# Mutating a nanobody against a Xanthomonas DUF6911 protein

The target, a DUF6911 family protein from Xanthomonas (possibly one domain of it): MSIIEEKMIKLGGYILSKDGEREQLTVLPNPSLSDVENYIDALSLSSGALSAWIDPKPEIGPYDLRLHAECGRFIIMLCKYMEDGDHEVDDILNTEAEKRTTEILGKPYYESSVTRNIDLIKMCFSDFLKKGNISPENLVTDW

The starting binder, a 113-residue nanobody: DVQLVESGGGLVQPGGSLRLSCAASESIIKDNIMAWYRQGPGEQRELVAVIFPGGSANYADSVKGRFTISRDNAKNMVYLLMSNLRPEDTAVYYCNRLGGGPWGQGTQVTVSS

The two are predicted to dock like this:
Amino acid sequence: MSIIEEKMIKLGGYILSKDGEREQLTVLPNPSLSDVENYIDALSLSSGALSAWIDPKPEIGPYDLRLHAECGRFIIMLCKYMEDGDHEVDDILNTEAEKRTTEILGKPYYESSVTRNIDLIKMCFSDFLKKGNISPENLVTDW
Amino acid sequence: DVQLVESGGGLVQPGGSLRLSCAASESIIKDNIMAWYRQGPGEQRELVAVIFPGGSANYADSVKGRFTISRDNAKNMVYLLMSNLRPEDTAVYYCNRLGGGPWGQGTQVTVSS
Repeated sequence: MSIIEEKMIKLGGYILSKDGEREQLTVLPNPSLSDVENYIDALSLSSGALSAWIDPKPEIGPYDLRLHAECGRFIIMLCKYMEDGDHEVDDILNTEAEKRTTEILGKPYYESSVTRNIDLIKMCFSDFLKKGNISPENLVTDW
Repeated sequence: DVQLVESGGGLVQPGGSLRLSCAASESIIKDNIMAWYRQGPGEQRELVAVIFPGGSANYADSVKGRFTISRDNAKNMVYLLMSNLRPEDTAVYYCNRLGGGPWGQGTQVTVSS
């Protein structure tokens, strides 16, 4: 008996102080929910980016859940490989087409994709740790 | 194995001050983001403050202006100076590195008249 496929989720990113000091977040293999929540809490006090990724990368499907944070504003994106070998990045909180943009970490995003709801962000990462994907019902709890 | 020992807690009146200390058994403080956390009765542990290796610090809104985190890399110590304490600051306080390993026993802070 052998394990045919071994995959793990790794967690890492970077954090910026309000005074501009930058540090890499220690990469954590097989992070616990507590590890994820601790990093998200630290980013909520700060700015920076957090990624949970599958290693080794799958050929198809979700491979990376990415968070950008700036002064209590969050945007979260799901990166997926498609059957043809290309990839897609979903702004998974975007509810409608929106012309207006705002900057997070110097990059433009639609305002409808930005949230201050830290609990929603934690839920998305929890789902990704458990399933390797995001449950649609968690994204539209008030609809 | 790295051990973190918190101390300096106690019973204080509202409006009082305390300084908490965190000693590490190994030289891990100088290179890490260090943090203070607290856990009230029946509550989840929450992040209170972080301090970067270069000395920059960020705070939870609930403690801004009242708490000051600091580090002394030569002594391998992290501190939390708490002033103008309130009953809701009552908790066990823990230090750890961000992304860190085992938790210490913490130090109890009780704010009561």

The site spanned strand residues Ile15, Leu16, Ser17, Glu23 and Gln24 of the target, neighboring loops, and a helical face bearing Asn38, Tyr39, Asp41, Ala42 and Leu45. The nanobody's CDR2 lay against the strands, while its framework Leu47 and CDR3 Leu98 rested on the helical face. Residues are numbered sequentially along each chain, without an antibody numbering scheme.

All structures and binding changes came from computational prediction, and none was measured. Each step was made from, and compared with, the best design so far, called the working design.

## Step 1: p.Gly55Leu and p.Leu98Ile

The mutations p.Gly55Leu in CDR2 and p.Leu98Ile in CDR3 together gave weaker predicted binding. Position 55 only grazed target Glu21 before and after, and Ile98 lay against target Tyr39 and Ala42 as leucine had. These contacts did not explain the decline, and the pair was dropped.

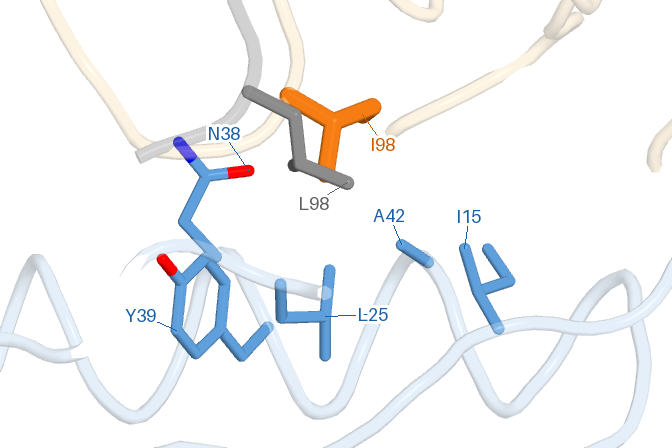
The p.Leu98Ile mutation near target Tyr39 and Ala42, with the old side chain gray, the new one orange and target residues blue. Throughout, dashed lines are the polar contacts of just the one model drawn; the text follows the consensus of the predictions, so the two can differ.

## Step 2: p.Gly55Leu and p.Gly99Phe

Pairing p.Gly55Leu with p.Gly99Phe in CDR3 made a much poorer predicted binder. Gly99 had skimmed target Leu28 and Tyr39, whereas phenylalanine packed against both and Thr26, and the CDR3 backbone gained hydrogen bonds to target Asn38 and Asp35. However, Leu55 had no consistent partner, binder Ile33 left target Glu23, and binder Phe52 left target Leu16 and Glu21. Gains at one end of the site may have cost contact at the other. Neither mutation was kept.

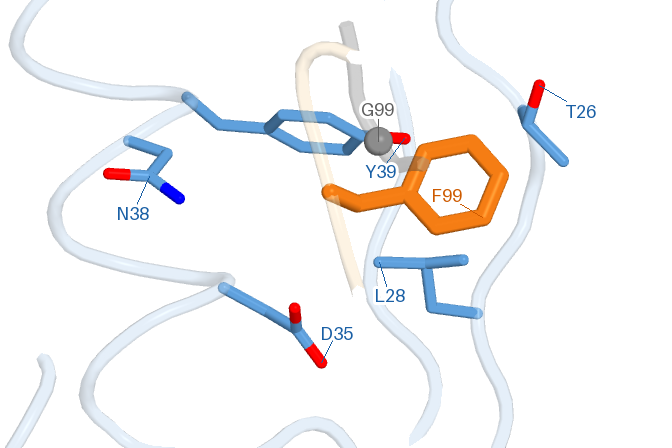
The p.Gly99Phe mutation beside target Thr26, Leu28 and Tyr39.

## Step 3: p.Gly54Pro and p.Leu98Phe

With p.Gly54Pro in CDR2 and p.Leu98Phe, computed binding fell sharply. Gly54 had made a backbone hydrogen bond to target Glu21, and Leu98 had covered target Tyr39 and Ala42, but the variant could not be placed reliably. Proline lacks an amide hydrogen and restricts the backbone, so it may have upset the loop, although the phenylalanine could also have been responsible. Both were discarded.

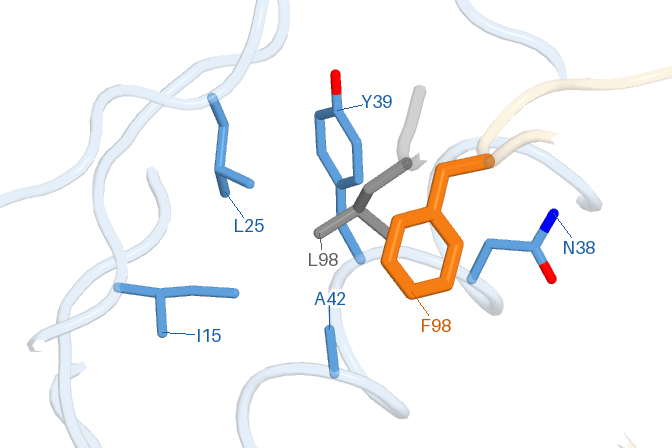
The p.Leu98Phe mutation near target Asn38, Tyr39 and Ala42.

## Step 4: p.Phe52Leu

Predicted binding was stronger with p.Phe52Leu in CDR2. Phenylalanine had touched target Ile15, Leu16, Ser17, Glu21 and Glu23, of which leucine retained Ile15, Ser17 and Glu23. Binder Ile33 now reached target Ile15, and binder Tyr37 hydrogen-bonded to target Asn38. Binder Ser56 traded its hydrogen bond to target Ser17 for packing, and both it and Gly54 lost hydrogen bonds to target Glu21.

The smaller, flexible side chain probably let its neighbors settle more comfortably against the strands. This variant became the working design.

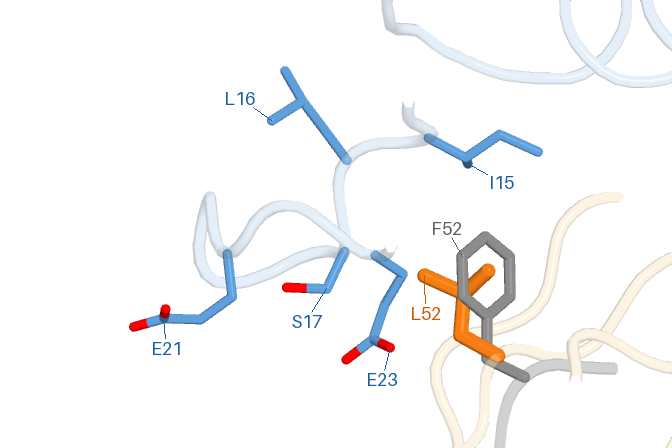
The p.Phe52Leu mutation against target Ile15, Ser17 and Glu23.

## Step 5: p.Asn58Phe and p.Leu98Asp

The combination of p.Asn58Phe in CDR2 and p.Leu98Asp was computed to be very unfavorable. Asn58 had hydrogen-bonded to the backbone of target Leu45 and packed against Leu45 and Ser46, but no dependable arrangement of the new complex emerged. Aspartate would bring a charge to the largely nonpolar surface of target Tyr39 and Ala42, a plausible cost that this pair could not isolate. The working design stood.

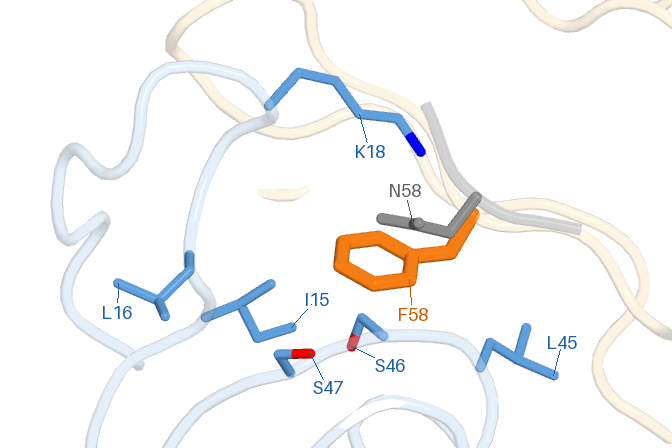
The p.Asn58Phe mutation, laid onto the earlier design's pose, near target Lys18, Leu45 and Ser46.

## Step 6: p.Leu98Tyr

On its own, p.Leu98Tyr made predicted binding far weaker. Leucine's fit against target Tyr39 and Ala42 gave way to an uncertain binding position. Tyrosine's shape or hydroxyl may have suited this setting poorly, but there were no trustworthy contacts to show why. Leu98 stayed.

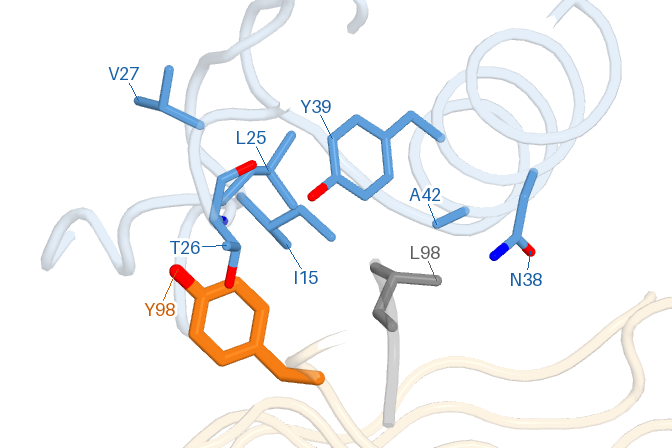
The p.Leu98Tyr mutation, laid onto the earlier design's pose, near target Leu25, Tyr39 and Ala42.

## Step 7: p.Pro53Arg and p.Asn58Phe

Computed binding went up when p.Pro53Arg and p.Asn58Phe were combined in CDR2. Proline had simply rested on target Glu23. Arginine kept that contact, added a salt bridge and a backbone hydrogen bond to the same glutamate, and hydrogen-bonded to the backbone of target Gln24. Binder Gly54 also gained a backbone hydrogen bond to Glu23.

Phe58 gave up asparagine's hydrogen bond but packed against target Lys18 as well as Leu45 and Ser46. Binder Ile33 and Tyr37 lost their contacts with target Ile15 and Asn38, respectively. Charge pairing and broader nonpolar contact could both have helped, and both mutations entered the working design. The presence of Phe58 here also made Asp98 the likelier culprit in step 5.

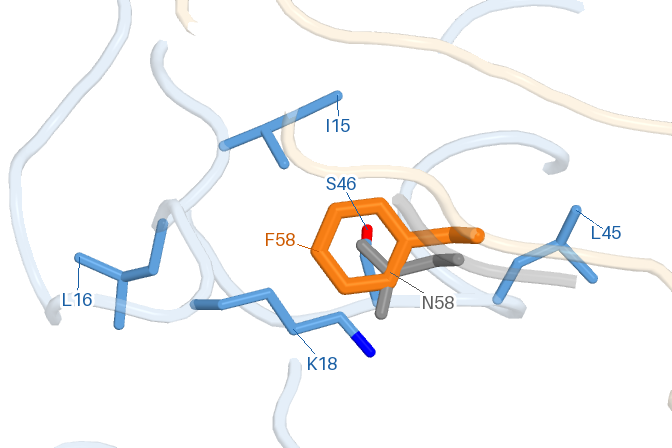
The p.Asn58Phe mutation among target Lys18, Leu45 and Ser46.

## Step 8: p.Ile33Leu and p.Gly54Lys

Introducing p.Ile33Leu in CDR1 and p.Gly54Lys left predicted binding essentially unchanged. Isoleucine had brushed target Glu23, Gln24 and Leu25, whereas leucine packed against target Ile15. Lys54 preserved the backbone hydrogen bond to target Glu23 without adding a salt bridge, suggesting that this position worked mainly through its backbone. Neither was adopted.

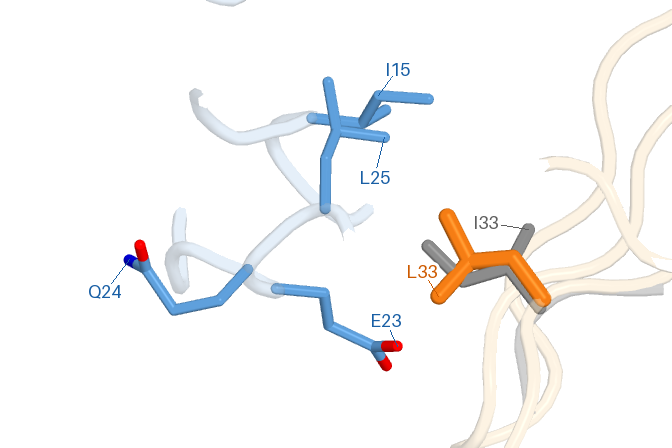
The p.Ile33Leu mutation near target Ile15, Glu23, Gln24 and Leu25.

## Step 9: p.Leu52Phe and p.Phe58His

A far poorer predicted binder resulted from p.Leu52Phe with p.Phe58His. Phe52 added target Leu16 to leucine's contacts, but the smaller, more polar His58 held only target Ser46, losing Lys18 and Leu45. Binder Gly54 lost its hydrogen bond to target Glu23, and binder Ser56 lost its packing on target Ser17 and its hydrogen bond to the Lys18 backbone. CDR2 apparently sat less well overall, and the pair was rejected.

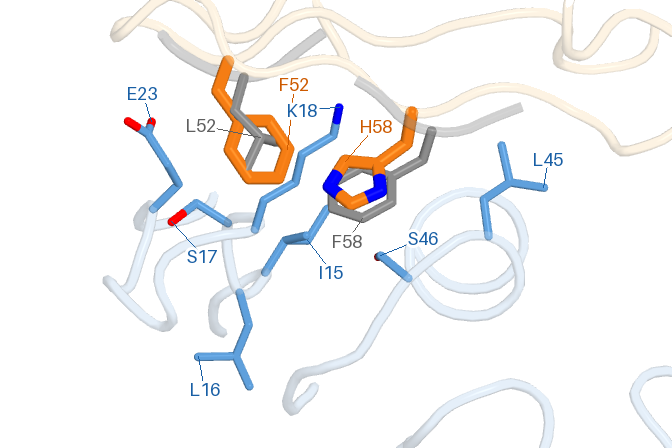
The p.Leu52Phe and p.Phe58His mutations near target Ile15, Ser17, Lys18, Leu45 and Ser46.

## Step 10: p.Tyr59Trp and p.Leu98Asn

Computed binding went down with p.Tyr59Trp in CDR2 and p.Leu98Asn. Position 59 remained only marginally in contact with target Leu45. Asn98 hydrogen-bonded to the backbone of target Asn38 and kept contact with Tyr39, adding a backbone hydrogen bond there, but no longer covered Ala42. The polar bonds may not have repaid the lost nonpolar packing, although the tryptophan's share was unknown. Neither was retained.

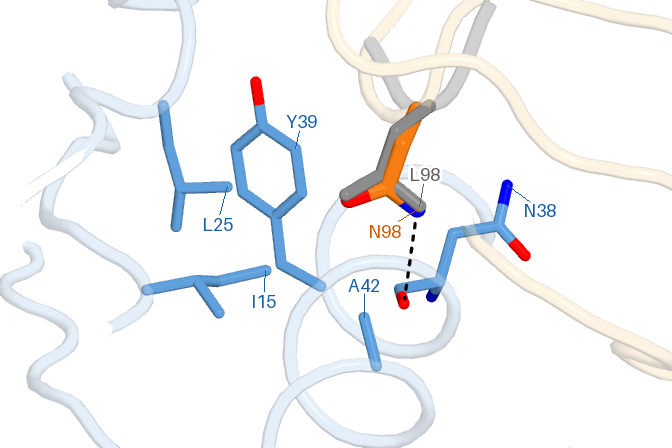
The p.Leu98Asn mutation beside target Asn38, Tyr39 and Ala42.

## Step 11: p.Leu98Trp

The single mutation p.Leu98Trp was computed to be about neutral. Tryptophan kept leucine's contacts with target Tyr39 and Ala42 and extended to Leu25 and Asn38, while binder Tyr37 regained its hydrogen bond to Asn38. A large ring could evidently fit, so size alone was unlikely to explain step 6, though CDR2 had changed since then. With no clear gain, leucine remained.

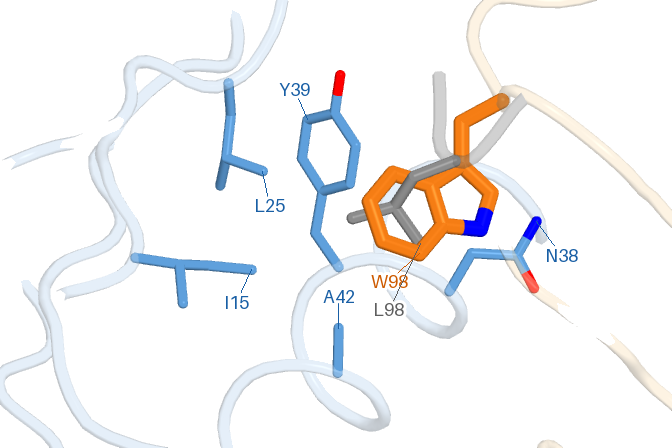
The p.Leu98Trp mutation among target Leu25, Asn38, Tyr39 and Ala42.

## Step 12: p.Ala57Trp

Predicted binding held steady with p.Ala57Trp in CDR2. Alanine had scarcely reached target Lys18, whereas tryptophan packed against it and made a backbone hydrogen bond, and binder Phe58 gained contact with target Ile15. Further covering a flexible loop lysine may have been worth little. The mutation was not carried forward.

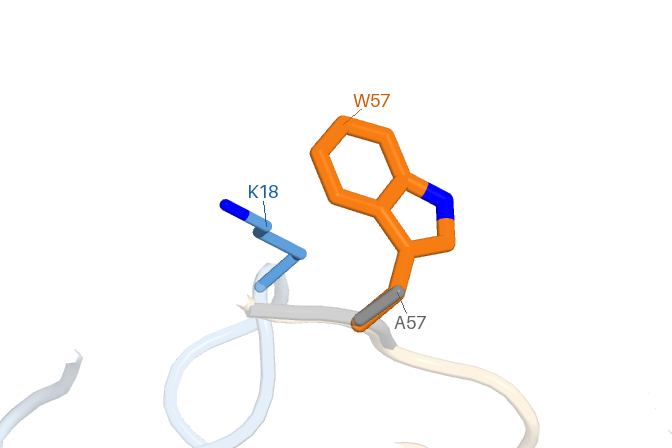
The p.Ala57Trp mutation beside target Lys18.

## Step 13: p.Leu52Phe

Made alone, p.Leu52Phe was computed to be strongly unfavorable. The ring again added target Leu16 to Ile15, Ser17 and Glu23, but binder Ser56 lost its packing on target Ser17 and Lys18 and its hydrogen bond to the Lys18 backbone. As step 4 had suggested, the bulkier residue seemed to keep the neighboring loop from seating. This mutation could therefore account for the decline in step 9 without histidine being at fault. Leu52 was kept.

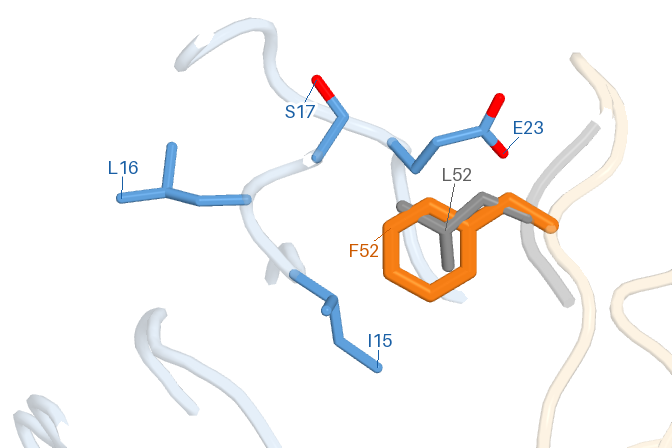
The p.Leu52Phe mutation against target Ile15, Leu16, Ser17 and Glu23.

## Step 14: p.Val50Thr and p.Phe58Glu

Together, p.Val50Thr and p.Phe58Glu in CDR2 weakened predicted binding. Threonine, like valine, hardly met target Ala42. Glu58 stayed against target Leu45 and Ser46 but lost Lys18, forming no salt bridge with it, and binder Ser56 also stopped packing on that lysine. The lysine's hydrocarbon stem may have been more useful here than its charge, though threonine could have contributed to the loss. Both were dropped.

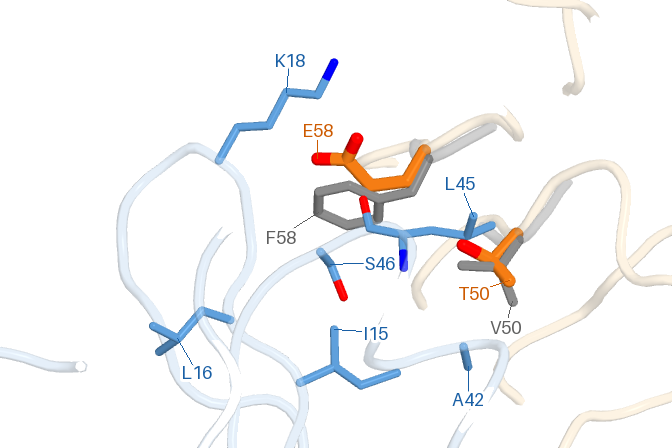
The p.Phe58Glu and p.Val50Thr mutations near target Lys18, Ala42, Leu45 and Ser46.

## Step 15: p.Tyr59Val

After p.Tyr59Val, computed binding was much the same. Both side chains only grazed target Leu45, consistent with a peripheral position. Binder Tyr37 and the Leu98 backbone gained hydrogen bonds to target Asn38 without evident benefit, and the working design was unchanged.

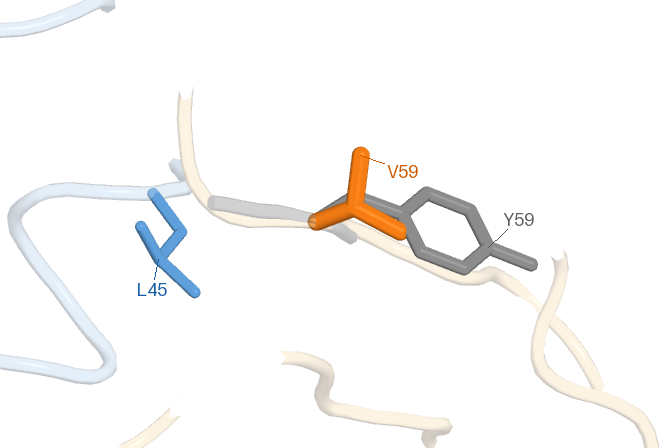
The p.Tyr59Val mutation near target Leu45.

## The final design

The best design, reached in step 7, carried p.Phe52Leu, p.Pro53Arg and p.Asn58Phe. It was a far better predicted binder than the start, with a confidently modelled interface.

Its sequence: DVQLVESGGGLVQPGGSLRLSCAASESIIKDNIMAWYRQGPGEQRELVAVILRGGSAFYADSVKGRFTISRDNAKNMVYLLMSNLRPEDTAVYYCNRLGGGPWGQGTQVTVSS

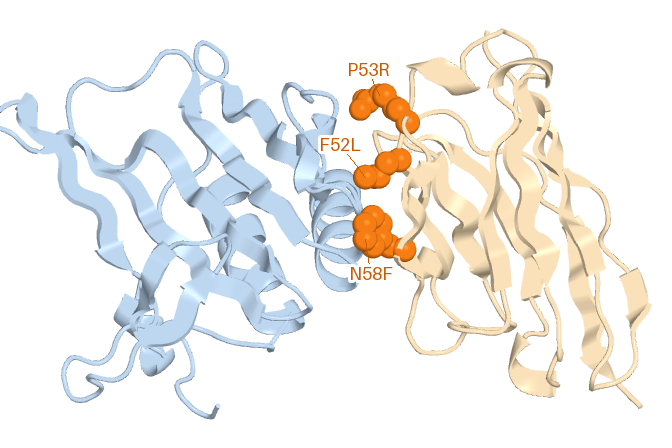
The final complex, with the target pale blue, the binder pale orange and the side chains that differ from the start as orange spheres.

## What this target wants from a binder

The predictions favored a CDR2 seated closely on the target's strands. The clearest preference was for leucine over phenylalanine at binder position 52, against target Ile15, Ser17 and Glu23, with binder Ser56 resting on target Ser17 and Lys18. They also favored, as a pair, a positive Arg53 facing target Glu23 and a nonpolar Phe58 across target Lys18, Leu45 and Ser46. Position 54 supplied a backbone hydrogen bond to Glu23.

On the helical face, binder Leu47, never varied, covered target Asp41, Ala42 and Leu45. Position 98 fared best with leucine or tryptophan over target Tyr39 and Ala42.

The predictions argued against Phe52 and Tyr98, each tested alone. Evidence against Pro54, Leu55, Glu58, Phe99 and the other replacements at 98 came only from paired mutations. Extra contacts with target Asn38 or around binder position 57 brought no clear predicted gain, so touching more of the target appeared to matter less than keeping CDR2 well seated.